Side-chain swaps in a minibinder against a DUF4440 domain-containing protein

The target was a DUF4440 domain-containing protein from Alphaproteobacteria.

Target sequence: MADIAAEIETLEHRFMRAWMRREAGELRKLAARDFMMIVASEPSQLLDRPSFVEAMSGPFSCQGFRFNEVCVRKHGRSAWFTASAELELKIDRRDWTGKFWISDLWMKGRVKRGWKLVERSLARTDSDDKLPASIRHLQLWH

Starting minibinder sequence: MKKIFNMMLSVLILRAQVIKKASPKTRKRLKKNFQHKAAIYQDMVKEANDEYHQKKVEKVLKAVNS

Predicted complex (target, then binder):
């Protein structure tokens, strides 16, 4: 009960390591089947779980991360994680390293007690760089 | 806390825009996830007695449900 922030932060580190190591199986263990990633750009980009897994195995790589200004709030079986983050990203070999706001929704199952990541929102805060075209074709809704 | 509320509101507004553009089938699923996030946000802003953000999230909810 008192450990919700530590628990969610541990899961956040596991998610980032799975991304960095391109571990599709581990990513699927952490992310819900209806997982969505939103990259807040102009226009915004939406990736579901299969699309993100494909993207991270190819053009959308993460080389490192550091979370700052972490906030975790739990309400019932849901938890909202937010952080300012320094992310070392590459998109189709282009450097997209910068500062980001991360907003994640985690939900806990009633029968299986594990937390699953249902949604990640990612917004670059240190420039107005657009998301490269190389991963836009993986979006389901745009 | 105000900074965090502004960020969370921005995410909700972004989700509302994505929902508007989605197909009818996809929209239903996206609305469900949006409602979970909005409920957490509403509880947080009510706990903080933040009338500004309470009114803002109500406007976003109306737009999504209309």
């Amino acid at each position: 009960m008192a450990d919700i922030a530590a628990e969610i932060e541990t899961l956040e580190h596991r998610f980032m390591r799975a991304w960095m190591r391109r571990e599709a199986g581990e990513l699927r263990k952490l992310a819900a089947r209806d997982f969505m990633m939103i990259v807040a750009s102009e226009p915004s980009q939406l990736l579901d779980r299969p699309s993100f897994v494909e993207a991270m195995s190819g053009p959308f790589s993460c080389q490192g991360f550091r979370f700052n200004e972490v906030c975790v709030r739990k309400h019932g079986r849901s938890a909202w994680f937010t952080a300012s983050a320094e992310l070392e990203l590459k998109i189709d070999r282009r450097d997209w390293t910068g500062k980001f706001w991360i907003s994640d929704l985690w939900m806990k199952g009633r029968v299986k007690r594990g937390w699953k990541l249902v949604e990640r929102s990612l917004a670059r805060t240190d420039s107005d760089d657009k998301l490269p075209a190389s991963i836009r074709h993986l979006q389901l809704w745009h | 806390m105000k900074k965090i509320f502004n960020m969370m509101l921005s995410v909700l507004i972004l989700r509302a825009q994505v929902i508007k553009k989605a197909s009818p089938k996809t929209r239903k699923r996206l609305k469900k996830n949006f409602q979970h996030k909005a409920a957490i946000y509403q509880d947080m802003v009510k706990e903080a007695n933040d009338e500004y953000h309470q009114k803002k999230v109500e406007k976003v909810l109306k737009a999504v449900n209309s």

All structures and binding effects described here were predicted by a model, and experiments might show something different.

The first candidate, L12K in helix 1 of the binder, gave a predicted loss relative to the starting design. L12 had only grazed target W80, but with lysine there the binder could not be placed reliably on the target. A charge may have been unwelcome beside the tryptophan ring, although so light a contact explained little by itself.

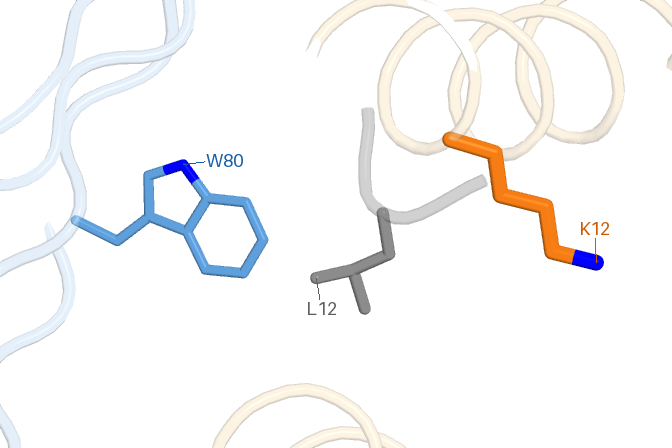
L12K is overlaid on the earlier design's pose near target W80, with the old side chain in gray, the new one in orange and the target in blue. The close-ups each come from a single predicted structure, whose polar contacts are dashed; the text follows the consensus of the predictions, so the two can differ.

R29D, in helix 2, also produced a predicted loss. The arginine had rested against target D34, and the aspartate variant had no dependable binding arrangement. Repulsion between the two acidic side chains was a plausible cause.

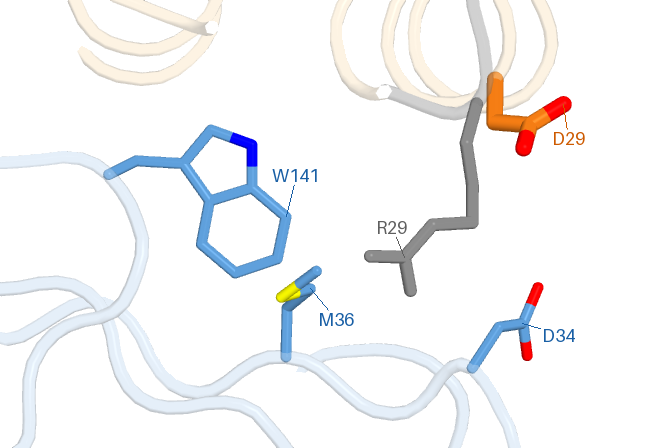
R29D is superimposed on the earlier pose, with target D34, M36 and W141.

With M8L in helix 1, predicted binding was essentially unchanged. Methionine had packed against target W80 and T82, whereas leucine kept only W80. The binder shifted: among other changes, its I4 reached target T82 and its K37 lost a hydrogen bond to target S103. These adjustments apparently balanced, and the swap was not kept.

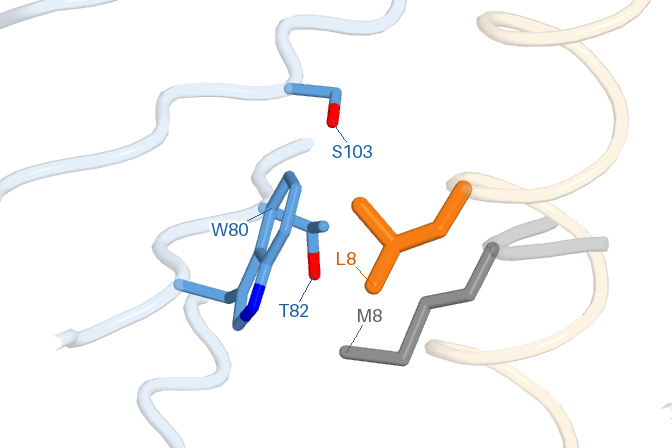
M8L is shown with target W80, T82 and S103.

A predicted loss followed M44Q in helix 2. M44 had lain against target R73, and with glutamine the position of the binder became uncertain. Because the two side chains are similar in length, the result suggested that this contact depended on the nonpolar character of methionine.

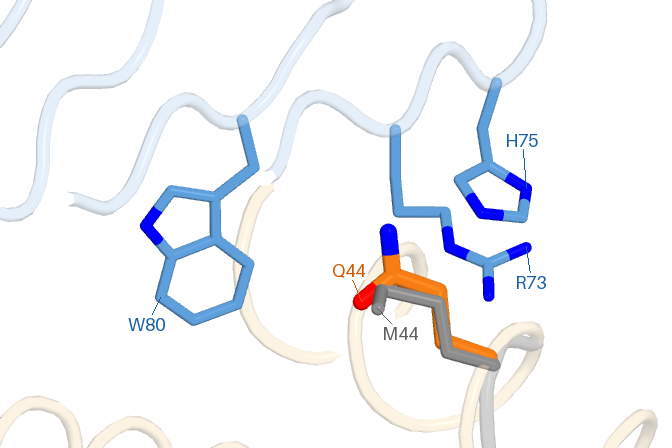
M44Q is laid over the earlier pose beside target R73, H75 and W80.

The next candidate, Y41R in helix 2, came out as a predicted loss. The tyrosine had packed against target W80, while the arginine variant yielded no well-defined complex. A flexible, charged side chain was probably a poor substitute for an aromatic ring on this surface.

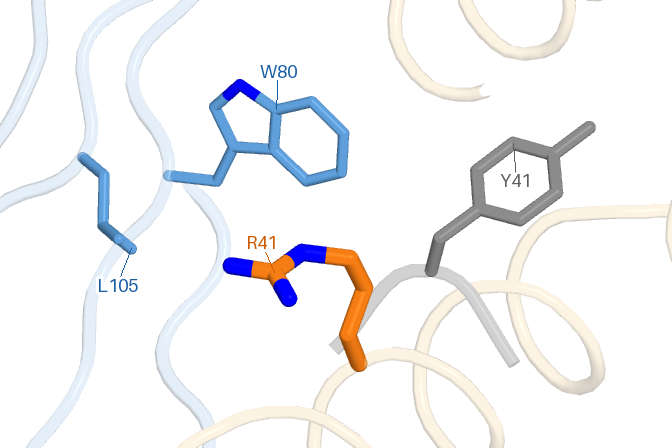
Y41R is overlaid on the earlier pose, with target W80 and L105.

V18K, in helix 1, led to a predicted loss. Valine had made a hydrophobic contact with target L46, and the lysine variant could not be positioned with confidence. Burying a charge against leucine would be expected to be costly. The starting sequence remained the best design so far.

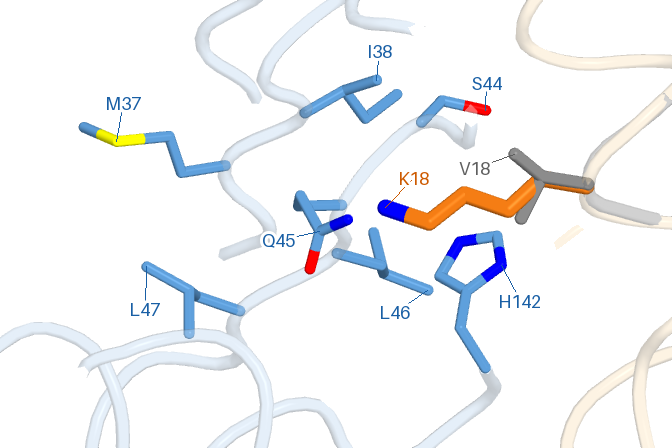
V18K is superimposed on the earlier pose among target residues including I38, L46 and H142.

N6D, in helix 1, gave a predicted gain and became the best design so far. Neither asparagine nor aspartate touched the target consistently, although binder I40 gained a contact with target R73. The local contacts did not explain the result. One possibility was that a negative charge near the start of this positively charged helix stabilized the binder itself.

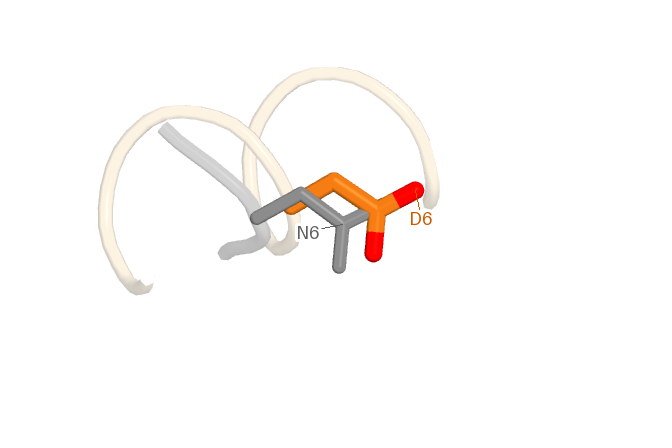
N6D is shown with no target residue close enough to be drawn.

Adding K37M in helix 2 brought a large predicted gain. Lysine had packed against target W80 and L105 and formed a salt bridge with target E119. Methionine kept the packing and gave up the salt bridge, while binder N33 formed a hydrogen bond to E119. The site seemed to prefer a long nonpolar side chain, perhaps because stripping water from lysine cost more than its salt bridge repaid. N6D+K37M was carried forward as the best design so far.

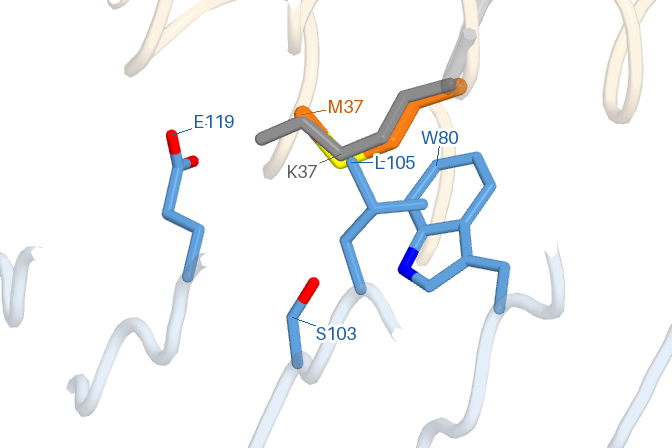
K37M is shown with target W80, S103, L105 and E119.

K21Y, at the end of helix 1, made no appreciable difference to predicted binding and was set aside. Lysine had only brushed H142, the last residue of the target, and tyrosine found no lasting partner for its ring.

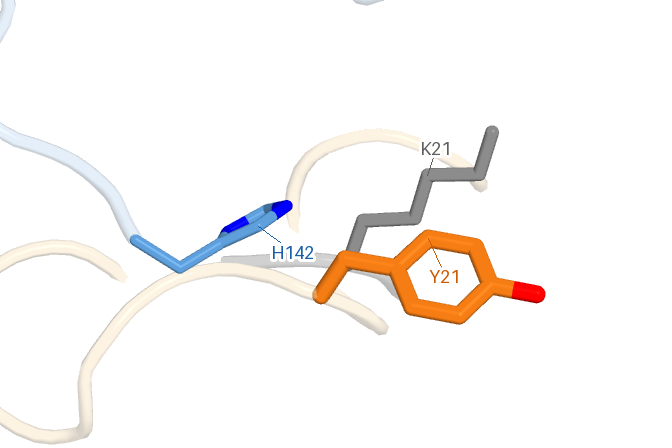
K21Y appears beside target H142.

The candidate carrying M7Y in helix 1 was predicted to be neutral and was not retained. Methionine and tyrosine both lay against target W101. Either a flexible nonpolar chain or an aromatic ring apparently sufficed to cover this tryptophan.

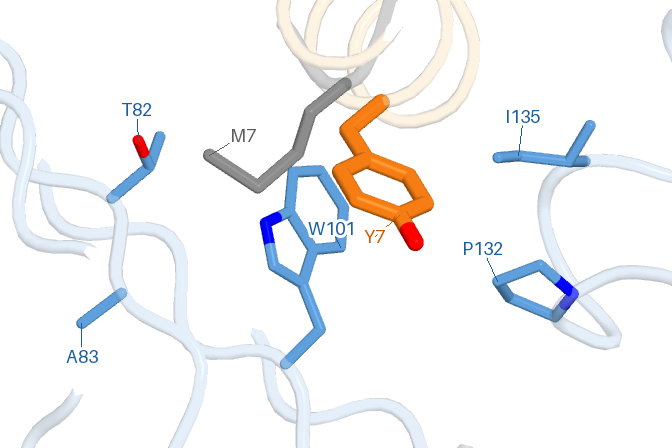
M7Y is shown with target residues including T82, W101 and I135.

Predicted binding also held level with L30Y in helix 2. Tyrosine preserved the contact that leucine had made with target M36. Elsewhere, binder L14 gained packing against target I38, while binder R15 lost a hydrogen bond to target S121 and binder H36 lost contact with target L105. The larger ring seemed to be accommodated without net benefit, and leucine was kept.

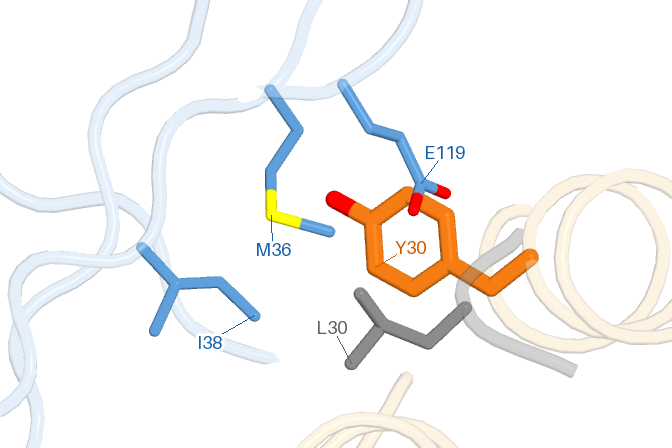
L30Y is shown with target M36, I38 and E119.

R29F, in helix 2, resulted in a predicted loss. In the best design so far, R29 packed against target D34 and M36 and donated a hydrogen bond to the D34 backbone. Phenylalanine retained only the packing against D34. The missing contacts were not necessarily the cause, since a bulky hydrophobic ring may itself have been ill suited to lying beside this acidic loop residue of the target.

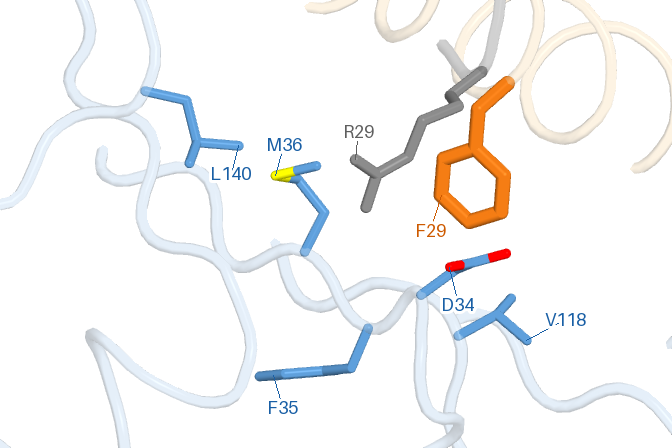
R29F appears among target residues including D34, M36 and V118.

At the same position, R29P left predicted binding about where it was and was not adopted. Proline made no persistent target contact, and binder V18 lost its packing against target L46. The contacts of arginine therefore appeared dispensable, which suggested that aspartate and phenylalanine had each introduced something unfavorable.

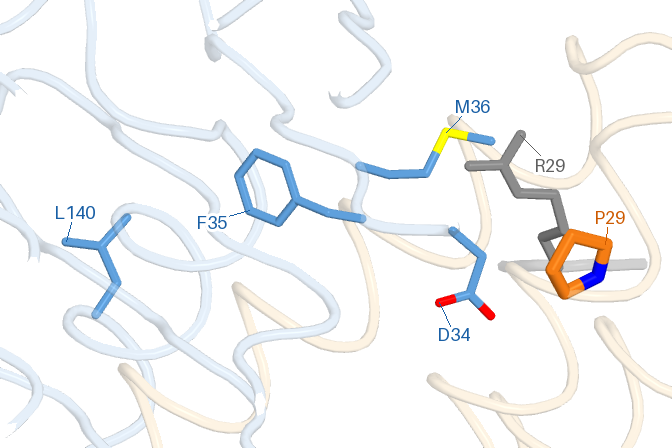
R29P is shown with target D34, F35, M36 and L140.

K21H, in helix 1, gave neither a predicted gain nor a loss, and lysine stayed. The faint contact with target H142 disappeared, as it had with tyrosine, consistent with position 21 contributing little to the interface.

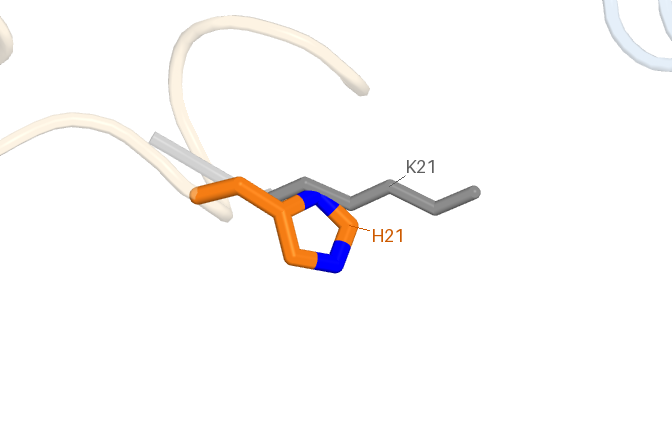
K21H is shown with no target residue near enough to be included.

The swap M8V, in helix 1, caused a large predicted loss and was discarded. Valine still lay against target W80, as methionine had, but binder I4 lost its contact with target C71, and binder V11 no longer packed against target W80 or S103. A new hydrogen bond from binder R15 to the backbone of target S103 apparently did not compensate. Because leucine had been tolerated here in the starting design, the shorter, beta-branched valine may have lacked the reach or shape to keep this stretch of helix seated on the target.

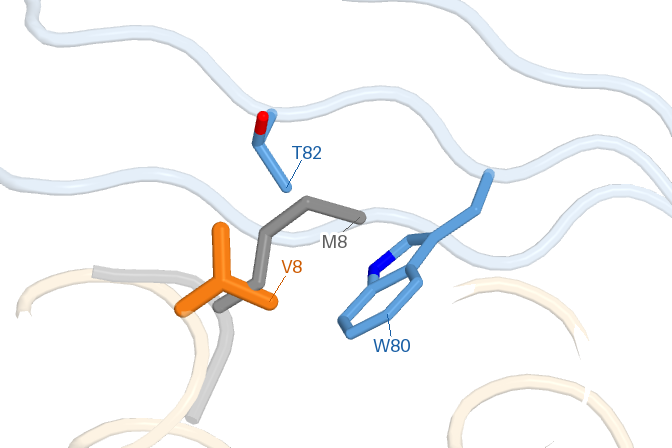
M8V is shown with target W80 and T82.

A22I, in the loop after helix 1, was neutral in the predictions. Alanine had lightly touched target H142, whereas isoleucine reached target L46. Extra hydrophobic contact from this loop apparently added little, and the swap was dropped.

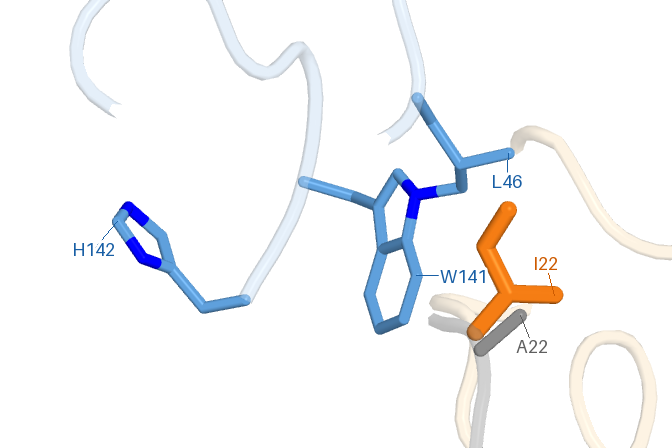
A22I appears with target L46, W141 and H142.

V11M, in helix 1, produced a large predicted gain. Valine had packed against target W80 and S103. Methionine left W80, kept S103 and extended to target W101, S121 and A123. Binder S10 also met target W101, and binder R15 exchanged its packing against target I38 for hydrogen bonds to the side chain and backbone of target S103. The longer, unbranched methionine probably filled space above the small serine and alanine residues of the target strands. N6D+V11M+K37M became the best design so far.

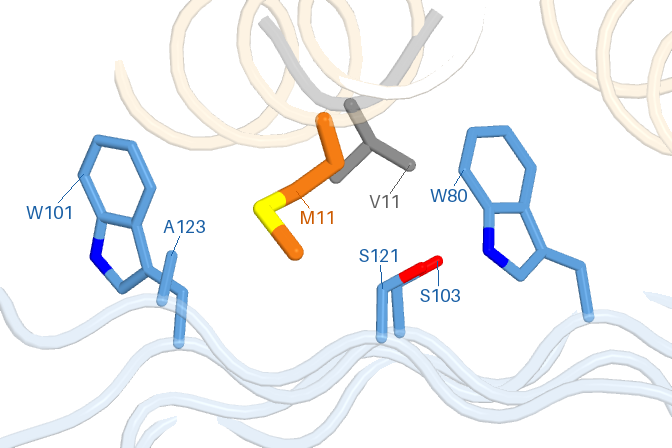
V11M is shown with target W80, W101, S103, S121 and A123.

On that background, K3R in helix 1 caused no clear change in predicted binding and was not kept. Lysine had no stable target contact in this design, while arginine formed a salt bridge with target E69. Competition from water may have limited the value of an ion pair near the end of the helix.

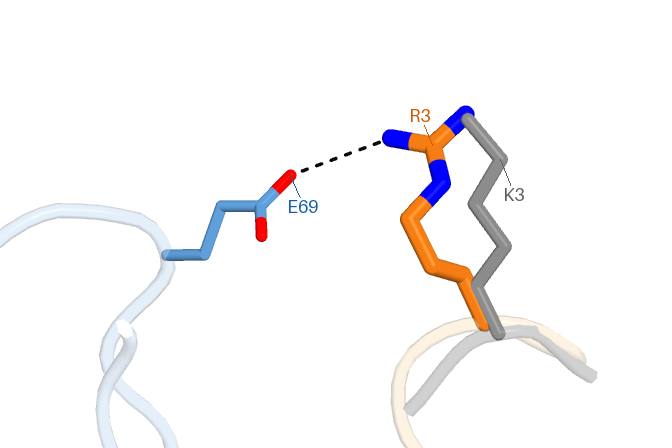
K3R appears beside target E69.

R29K, in helix 2, was likewise predicted to be neutral, and arginine was retained. Lysine maintained the packing against target D34 and added a salt bridge to it. As at position 3, a new ion pair did not translate into a predicted gain.

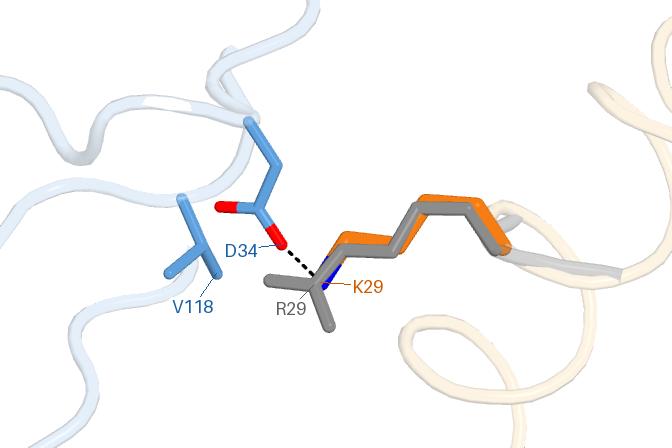
R29K is shown with target D34 and V118.

The best design overall was N6D+V11M+K37M, which showed a large predicted gain over the start and had a confidently modelled interface.

Final minibinder sequence: MKKIFDMMLSMLILRAQVIKKASPKTRKRLKKNFQHMAAIYQDMVKEANDEYHQKKVEKVLKAVNS

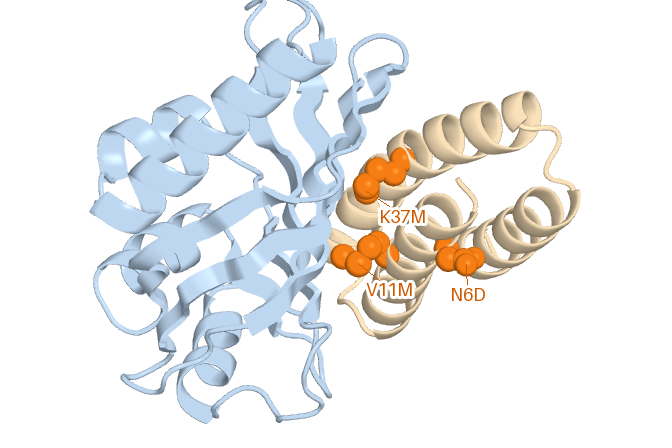
The whole final complex is shown with the target in pale blue, the binder in pale orange and the side chains changed by N6D+V11M+K37M as orange spheres.

Taken together, the predictions favored a binder that covered the target strands around W80, W101 and L105 with nonpolar side chains of sufficient reach. Methionine was favored at binder position 11, over target W101 and its small neighbors, and at position 37, against target W80 and L105. Binder position 8 accepted methionine or leucine, and position 7 methionine or tyrosine. Binder V18, Y41 and M44 were each preferred to the charged or polar replacement tried. Around this packing, binder R15 and N33 supplied polar partners for target E119, with R15 also bonding to target S103 and S121, although neither binder residue was varied. Aspartate was favored at binder position 6 without a lasting target contact.

The predictions argued against lysine at binder positions 12, 18 and 37, arginine at 41, glutamine at 44, the shorter valine at 8, and aspartate or phenylalanine at 29. Added salt bridges to target D34 or E69 brought no predicted gain, and the largest predicted gains came from fitting long, uncharged side chains against the target strands.